# Changing a minibinder against Helicobacter acylphosphatase

The target is acylphosphatase from Helicobacter, a small enzyme that hydrolyses acyl phosphates. Its site consists mainly of an exposed strand and a neighbouring helix.

Target sequence: MKHYKITAKGKVQGVGYRNFTKLQADKRHYIGTVQNLENGNVEIYIGLPDYSHLGEFLELLWAGNGRMQTNTFEVEIVKESNFEHKDSKDFQVIS

Starting minibinder, 90 residues: MSREREIEVELNLEDDDGSKAKVLLRVRFRDDEVEEVEVISVKRDVEGSEELSEEEIAEELFEHLAENPKSAPDEVLGWRVVSFTISRLR

A model of the two together, with the target as the first chain:
């Protein structure tokens, strides 16, 4: 299990990005969070089995829901201790 | 009809000693298959100790993406990938 911090940049707020991300993560039983940042970006913390699952997840977000348009992903491999809700059993949208 | 796509990738690498390197590259795809990897620059924080050849980086990444077109590699020439950025170029 690897943990990632993903920052999505582009037309990513006000377009259903957070809800779409949760939908894709819930279907796959991934744990993590997604939130809007004040700078206009979307920040995702997510636990994934490996880089192959990461690539597939990014492709889902890249394809989007027809309204969202990601131009750039910044991806950082992070330690599990950086997750705020260690006991969480689902993927959460943070308002 | 064949479709070409191009992305810009920045890799942030660390070796076992904590030395850091930043690799800027462009990847071109045709019909979702890798066609070319071009290394634009390699910047290291420690000079001279271990070589990150642009040609070897391009070859290793091309081979990885040919088998795993949707996936970043874990390592490049033994240097660990600790973060990366992917941007679309038109």
């Amino acid at each position: 299990m690897k943990h990632y911090k993903i920052t999505a940049k582009g037309k990513v707020q006000g377009v259903g990005y957070r809800n779409f991300t949760k939908l894709q993560a819930d279907k796959r039983h991934y744990i993590g969070t997604v939130q809007n940042l004040e700078n206009g970006n979307v920040e995702i913390y997510i636990g994934l089995p490996d880089y192959s699952h990461l690539g597939e997840f990014l492709e889902l977000l890249w394809a989007g829901n027809g309204r969202m348009q990601t131009n750039t992903f910044e991806v950082e491999i992070v330690k599990e201790s950086n997750f705020e809700h260690k006991d969480s059993k689902d993927f959460q949208v943070i308002s | 009809m064949s479709r070409e796509r191009e992305i810009e990738v920045e890799l942030n690498l660390e070796d076992d000693d904590g030395s850091k390197a930043k690799v800027l590259l462009r990847v071109r795809f045709r019909d979702d298959e890798v066609e070319e990897v071009e290394v634009i620059s390699v910047k290291r924080d420690v000079e001279g100790s271990e070589e990150l050849s642009e040609e070897e980086i391009a070859e290793e990444l091309f081979e990885h993406l040919a088998e795993n077109p949707k996936s970043a590699p874990d390592e490049v020439l033994g240097w660990r990938v600790v973060s990366f950025t992917i941007s679309r170029l038109r």

The binder's fourth strand forms backbone hydrogen bonds with target Asn71, Phe73, Val75 and Ile77, while a binder loop meets target Lys2, Tyr51 and Glu59. All structures and outcomes here are computed, and none has been checked by experiment.

Each trial alters the baseline, the best design so far. Residues belong to the binder unless marked as the target's.

## Trial 1: Asp74Ser, Val81Ser, Ser83Arg, Ser87Tyr

Would these changes tighten or loosen the grip on the target?

Result: Loosen it greatly, by prediction. In the baseline, loop residue Asp74 forms a salt bridge with target Lys2, while strand residues Val81, Ser83 and Ser87 meet target Tyr51, Glu76 and Thr72. The variant cannot be placed reliably, so no single change can be blamed.

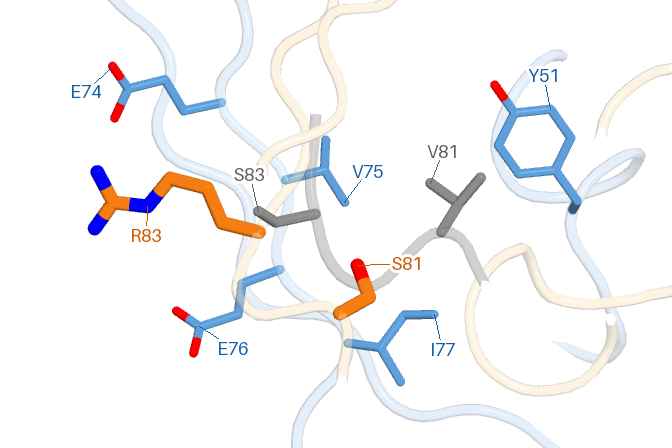
Ser83Arg and Val81Ser, with old side chains gray, new ones orange, and target residues including Tyr51 and Glu76 blue. Each close-up shows one of several predicted models, with close polar atoms joined by dashes; some don't hold up in repeat predictions, and the text doesn't count them.

## Trial 2: Arg5Pro, Val81Phe, Ser83Phe, Arg88Met

What's the likely effect of this set?

Result: Likely a large loss in binding. Arg88 originally rests against target Trp62, but the variant's contacts are uncertain. Proline may disturb the first strand, or the phenylalanines may crowd the fourth.

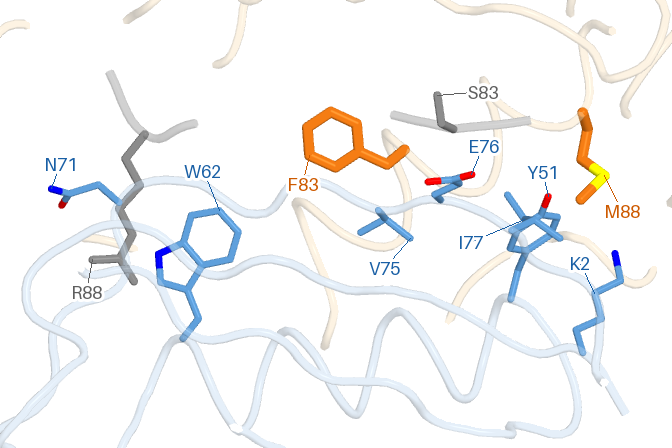
Ser83Phe and Arg88Met, overlaid on the baseline pose, with target Trp62, Asn71 and Glu76.

## Trial 3: Ser71Met, Val81Ile, Val82Leu, Ser83Met

Do these changes weaken or strengthen the binder's grip?

Result: They are predicted to weaken it sharply. Ser71 and Ser83 lie against target Tyr51 and Glu76, where methionines may be too long, though no dependable model of the variant complex confirms this.

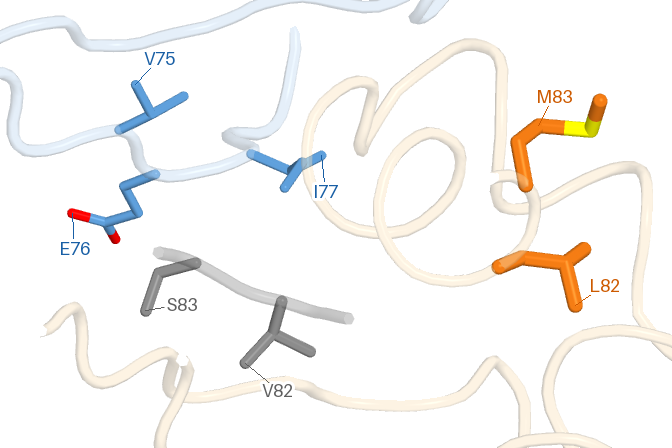
Ser83Met and Val82Leu, overlaid on the baseline pose, with target Val75, Glu76 and Ile77.

## Trial 4: Val82Arg

Does Val82Arg give better affinity than the baseline has?

Result: No, predicted affinity is about equal. Both residues bond to target Ile77 backbone to backbone, an interaction that needs no particular side chain.

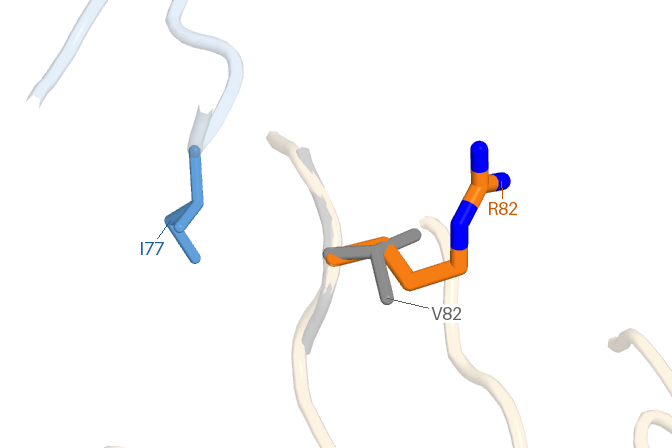
Val82Arg beside target Ile77.

## Trial 5: Arg5Val, Lys70Ser, Asp74Glu, Arg88Val

Would you expect this combination to destabilise the complex?

Result: No, stability likely stays the same. Ser70 replaces packing against target Glu59 with a hydrogen bond, and Glu74 keeps the salt bridge to target Lys2. Val88 still meets target Trp62 and Asn71, while position 5 makes no lasting contact either way.

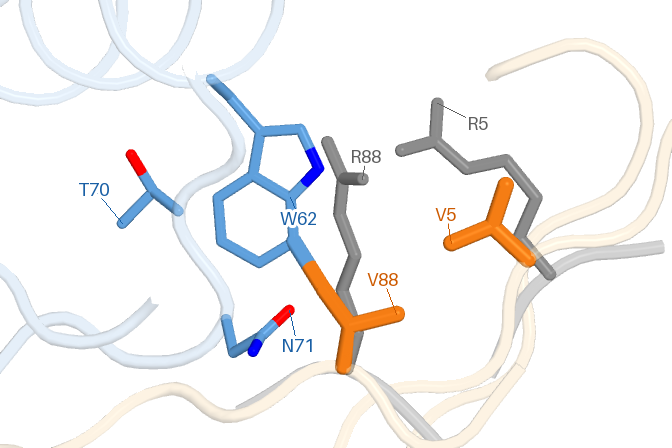
Arg88Val and Arg5Val with target Trp62, Thr70 and Asn71.

## Trial 6: Lys70Arg

Would Lys70Arg tighten or loosen the grip?

Result: Neither, likely. Arginine keeps the loop against target Glu59 and adds a salt bridge. Surface charge pairs often gain little because water competes for both partners.

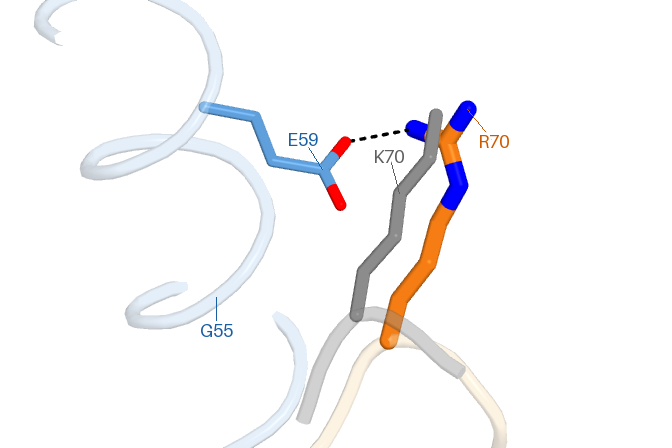
Lys70Arg with target Gly55 and Glu59.

## Trial 7: Asp74Arg

What's the likely effect of Asp74Arg?

Result: Likely no real change. Reversing the charge removes the salt bridge to target Lys2 but preserves contact with target Tyr51, suggesting that the bridge contributes little.

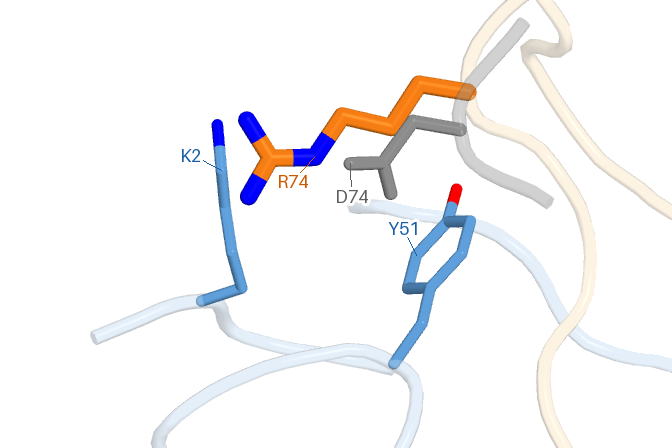
Asp74Arg with target Lys2 and Tyr51.

## Trial 8: Val82Ile

Can you say whether Val82Ile weakens or strengthens the grip?

Result: Neither, the predicted grip is essentially unchanged. The backbone bond to target Ile77 persists, and a new salt bridge between Lys70 and target Glu59 brings no evident benefit.

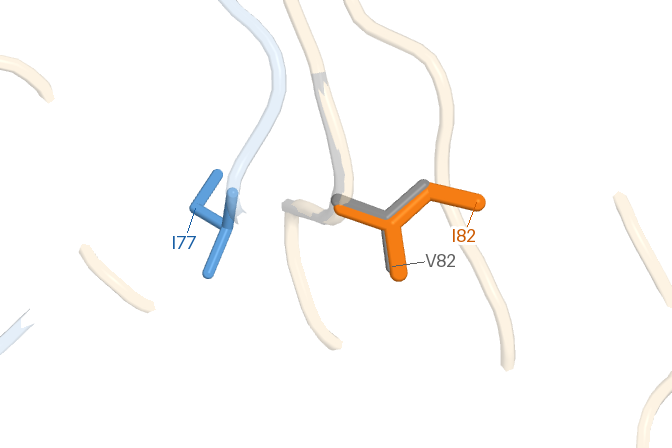
Val82Ile beside target Ile77.

## Trial 9: Val82Tyr

Does Val82Tyr improve on the baseline's affinity?

Result: No, computed affinity is about equal. The ring adds no contact to the backbone bond with target Ile77. The starting design remains the baseline.

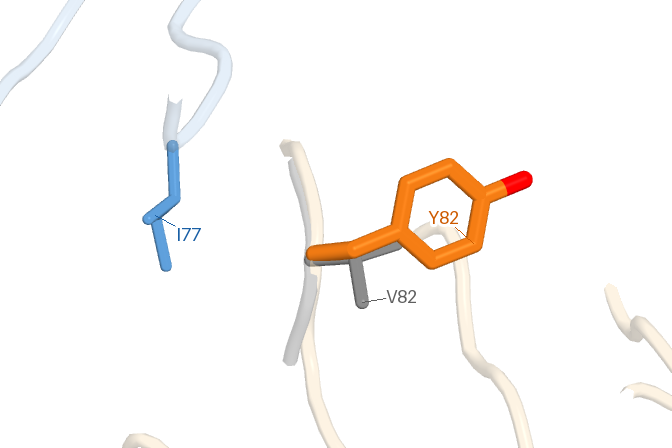
Val82Tyr beside target Ile77.

## Trial 10: Val81Arg, Ser83Leu, Ile86Phe, Arg88Ile

Would you expect these changes to destabilise the complex?

Result: Yes, it is likely much destabilised. All four lie on the pairing strand, where Ile86 and Arg88 originally touch target Trp62. Phenylalanine might crowd that ring, but the variant's placement is too uncertain to tell.

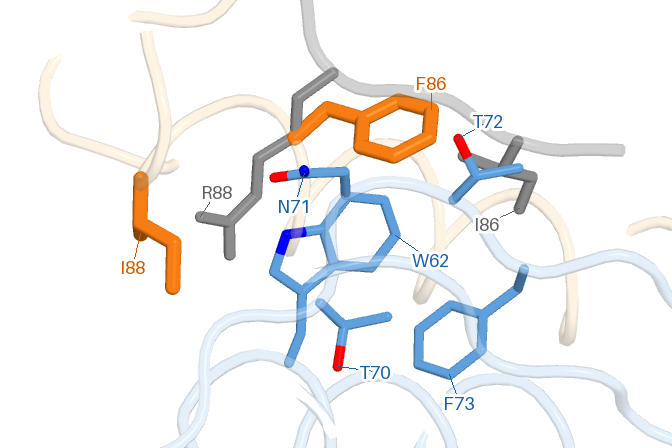
Ile86Phe and Arg88Ile, overlaid on the baseline pose, with target Trp62, Asn71 and Phe73.

## Trial 11: Glu33Arg, Arg44Lys, Phe84Tyr, Ser87Thr

Would this set tighten or loosen the grip?

Result: Tighten it, by prediction, and all four changes enter the baseline. Tyr84 keeps its contacts with target Val75 but loses target Leu54. Thr87 retains the hydrogen bond to target Thr72, and third-strand positions 33 and 44 stay out of contact. Threonine's preference for strands may help, but the contacts do not explain the gain.

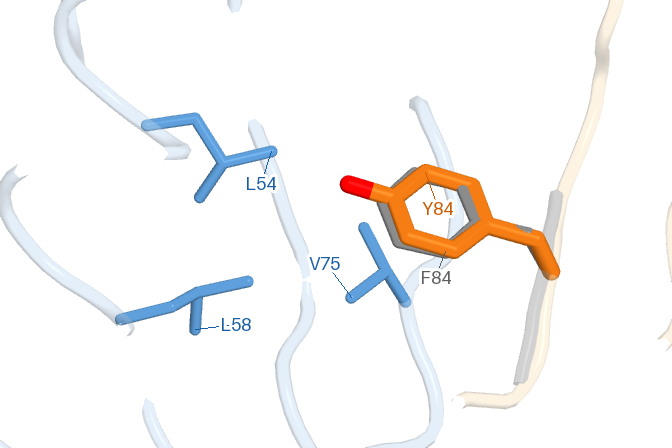
Phe84Tyr with target Leu54, Leu58 and Val75.

## Trial 12: Leu65Val

What's the likely effect of Leu65Val?

Result: Likely a large gain in binding, and the change is kept. Neither residue at this helix position holds a contact with the target. Elsewhere, however, Asn68 gains a hydrogen bond to target Ser52, Lys70 reaches target Trp62, and Arg88 bonds to the backbone of target Thr70. The change may let the adjoining loop settle more snugly.

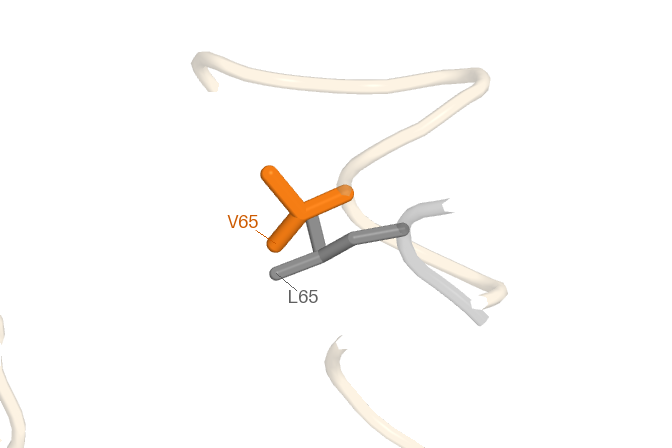
Leu65Val, with no target residue near enough to draw.

## Trial 13: Val81Met, Ser83Lys, Thr87Asn, Arg88Ile

Do these changes weaken or strengthen the grip?

Result: They weaken the predicted grip greatly. Lys83 adds a salt bridge to target Glu74, and Asn87 bonds to target Thr72. However, position 88 loses its bond to target Thr70, Ile86 leaves target Trp62, and Asn68 loses its bond to target Ser52. The new contacts may come at the expense of overall fit.

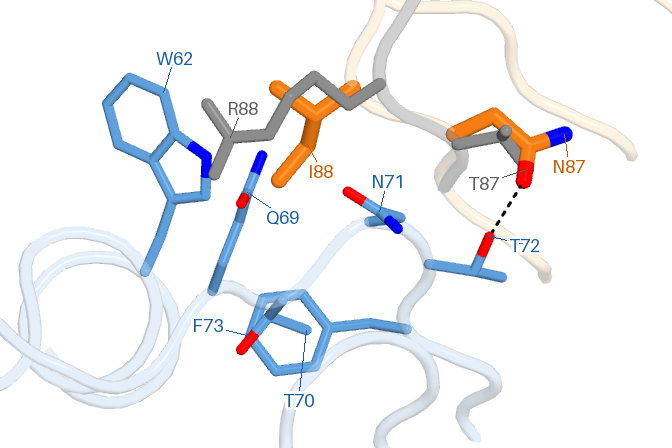
Arg88Ile and Thr87Asn with target Trp62, Thr70, Thr72 and Phe73.

## Trial 14: Leu61Met, Glu63Asp, Lys70Leu, Tyr84Phe

Does this combination give better affinity than the baseline has?

Result: Yes, better predicted affinity, and all four changes carry forward. Leu70 gives up the salt bridge to target Glu59 but adds contact with target Leu58, while Phe84 regains target Leu54. Arg5 now engages target Glu59 and Trp62, and helix positions 61 and 63 remain off the interface. Better hydrophobic packing is a plausible cause, though no change is isolated.

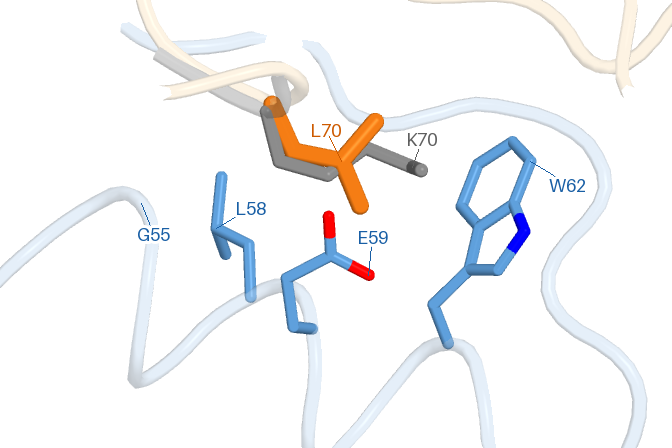
Lys70Leu with target Gly55, Leu58, Glu59 and Trp62.

## Trial 15: His64Val, Leu70Phe, Asp74Thr, Phe84Ile

Would you expect this set to destabilise the complex?

Result: Yes, it is likely strongly destabilised. Phe70 touches more of the target, but positions 64 and 74 both release target Tyr51. Ile84 keeps its backbone bond without the ring's packing against target Leu54 and Val75. Either loss could matter.

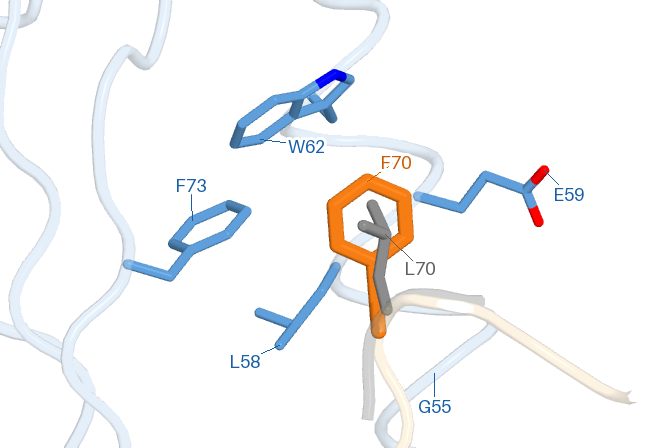
Leu70Phe with target Leu58, Trp62 and Phe73.

## Trial 16: Val65Ile, Leu70Phe, Val82Arg, Thr87Ser

Would these changes tighten or loosen the grip?

Result: Neither, likely, so the baseline stands. Phe70 adds contact with target Gly55 and Ser87 bonds to target Thr72, while Ile65 and Arg82 make no new contacts. Arg5 and Ile7 leave target Trp62, as they also do in trial 15, suggesting that neither this loss nor Phe70 alone explains that trial's decline.

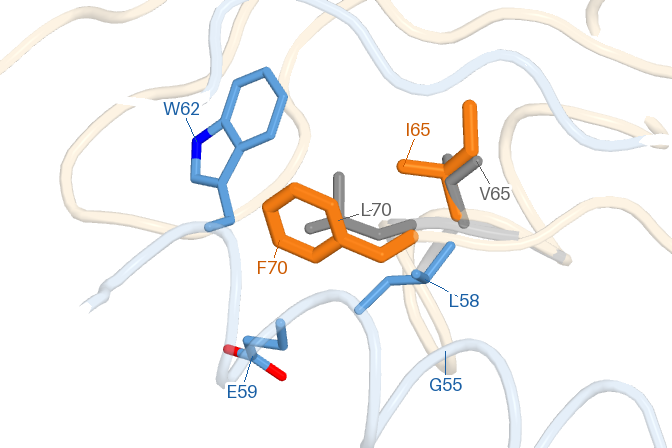
Leu70Phe and Val65Ile with target Gly55, Leu58, Glu59 and Trp62.

## Trial 17: Asn68Gln, Leu70Tyr, Pro73Tyr, Thr85Lys

What's the likely effect of this combination?

Result: Likely a large loss in binding. Gln68 keeps the bond to target Ser52 and Lys85 adds contact with target Thr72, but Tyr70 loses target Leu58. Position 73 only grazes target Tyr51 either way, though removing proline may relax the loop. These effects cannot be separated.

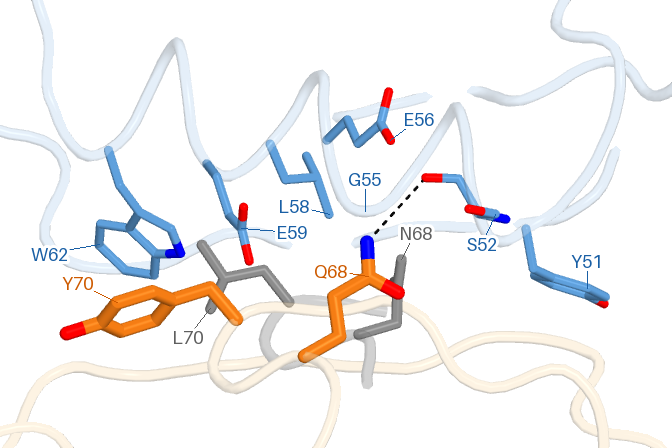
Leu70Tyr and Asn68Gln with target Ser52, Leu58, Glu59 and Trp62.

## Trial 18: Ser71Gln

Can you say whether Ser71Gln weakens or strengthens the grip?

Result: It weakens the predicted grip greatly. Glutamine stays against target Tyr51 and adds a hydrogen bond to the backbone of target Gly55. Yet Asn68 loses its bond to target Ser52, and Arg5 leaves target Trp62. The longer side chain probably pushes the loop out of position.

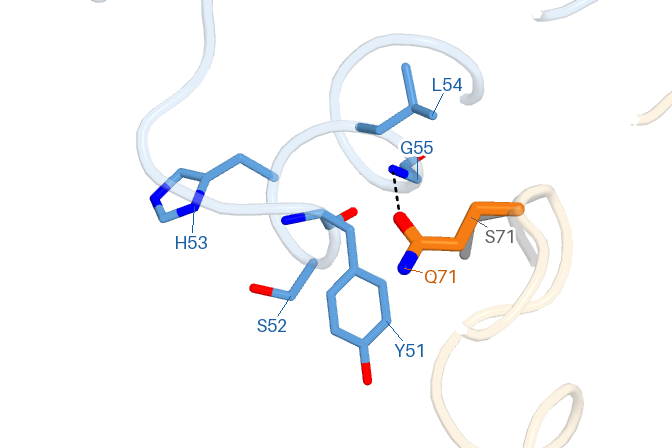
Ser71Gln with target Tyr51, Ser52 and Gly55.

## The final design

The best design comes from trial 14 and is predicted to bind far better than the start. It carries Glu33Arg, Arg44Lys, Leu61Met, Glu63Asp, Leu65Val, Lys70Leu and Ser87Thr, with position 84 back to phenylalanine.

Final sequence: MSREREIEVELNLEDDDGSKAKVLLRVRFRDDRVEEVEVISVKKDVEGSEELSEEEIAEEMFDHVAENPLSAPDEVLGWRVVSFTITRLR

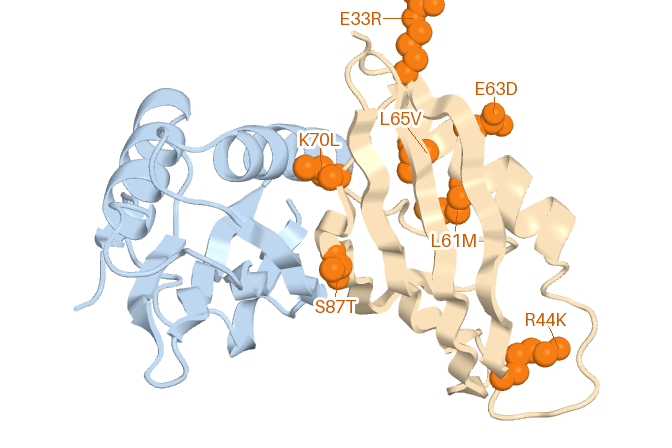
The final complex, with the target pale blue, the binder pale orange and side chains that differ from the start as orange spheres.

## What this target wants from a binder

The predictions favor a strand that pairs with the target backbone through positions 82, 84, 86 and 88, supported by hydrophobic packing. An aromatic ring at 84 covers target Val75, with phenylalanine also reaching target Leu54. Leu70 meets target Leu58 and joins Arg5, Ile7, Ile86 and Arg88 around target Trp62.

They also favor a closely fitted loop, with small Ser71 joining His64 and Asp74 against target Tyr51, and Asn68 bonding to target Ser52. Behind the interface, valine at 65 is strongly preferred to leucine. Position 82 tolerates varied side chains, and salt bridges from 70 and 74 appear to matter little.

The predictions argue against lengthening Ser71, even for an extra hydrogen bond. They also suggest keeping Val81 and small Ser83: every variant that replaces them fares far worse, although the two always change together and alongside other residues.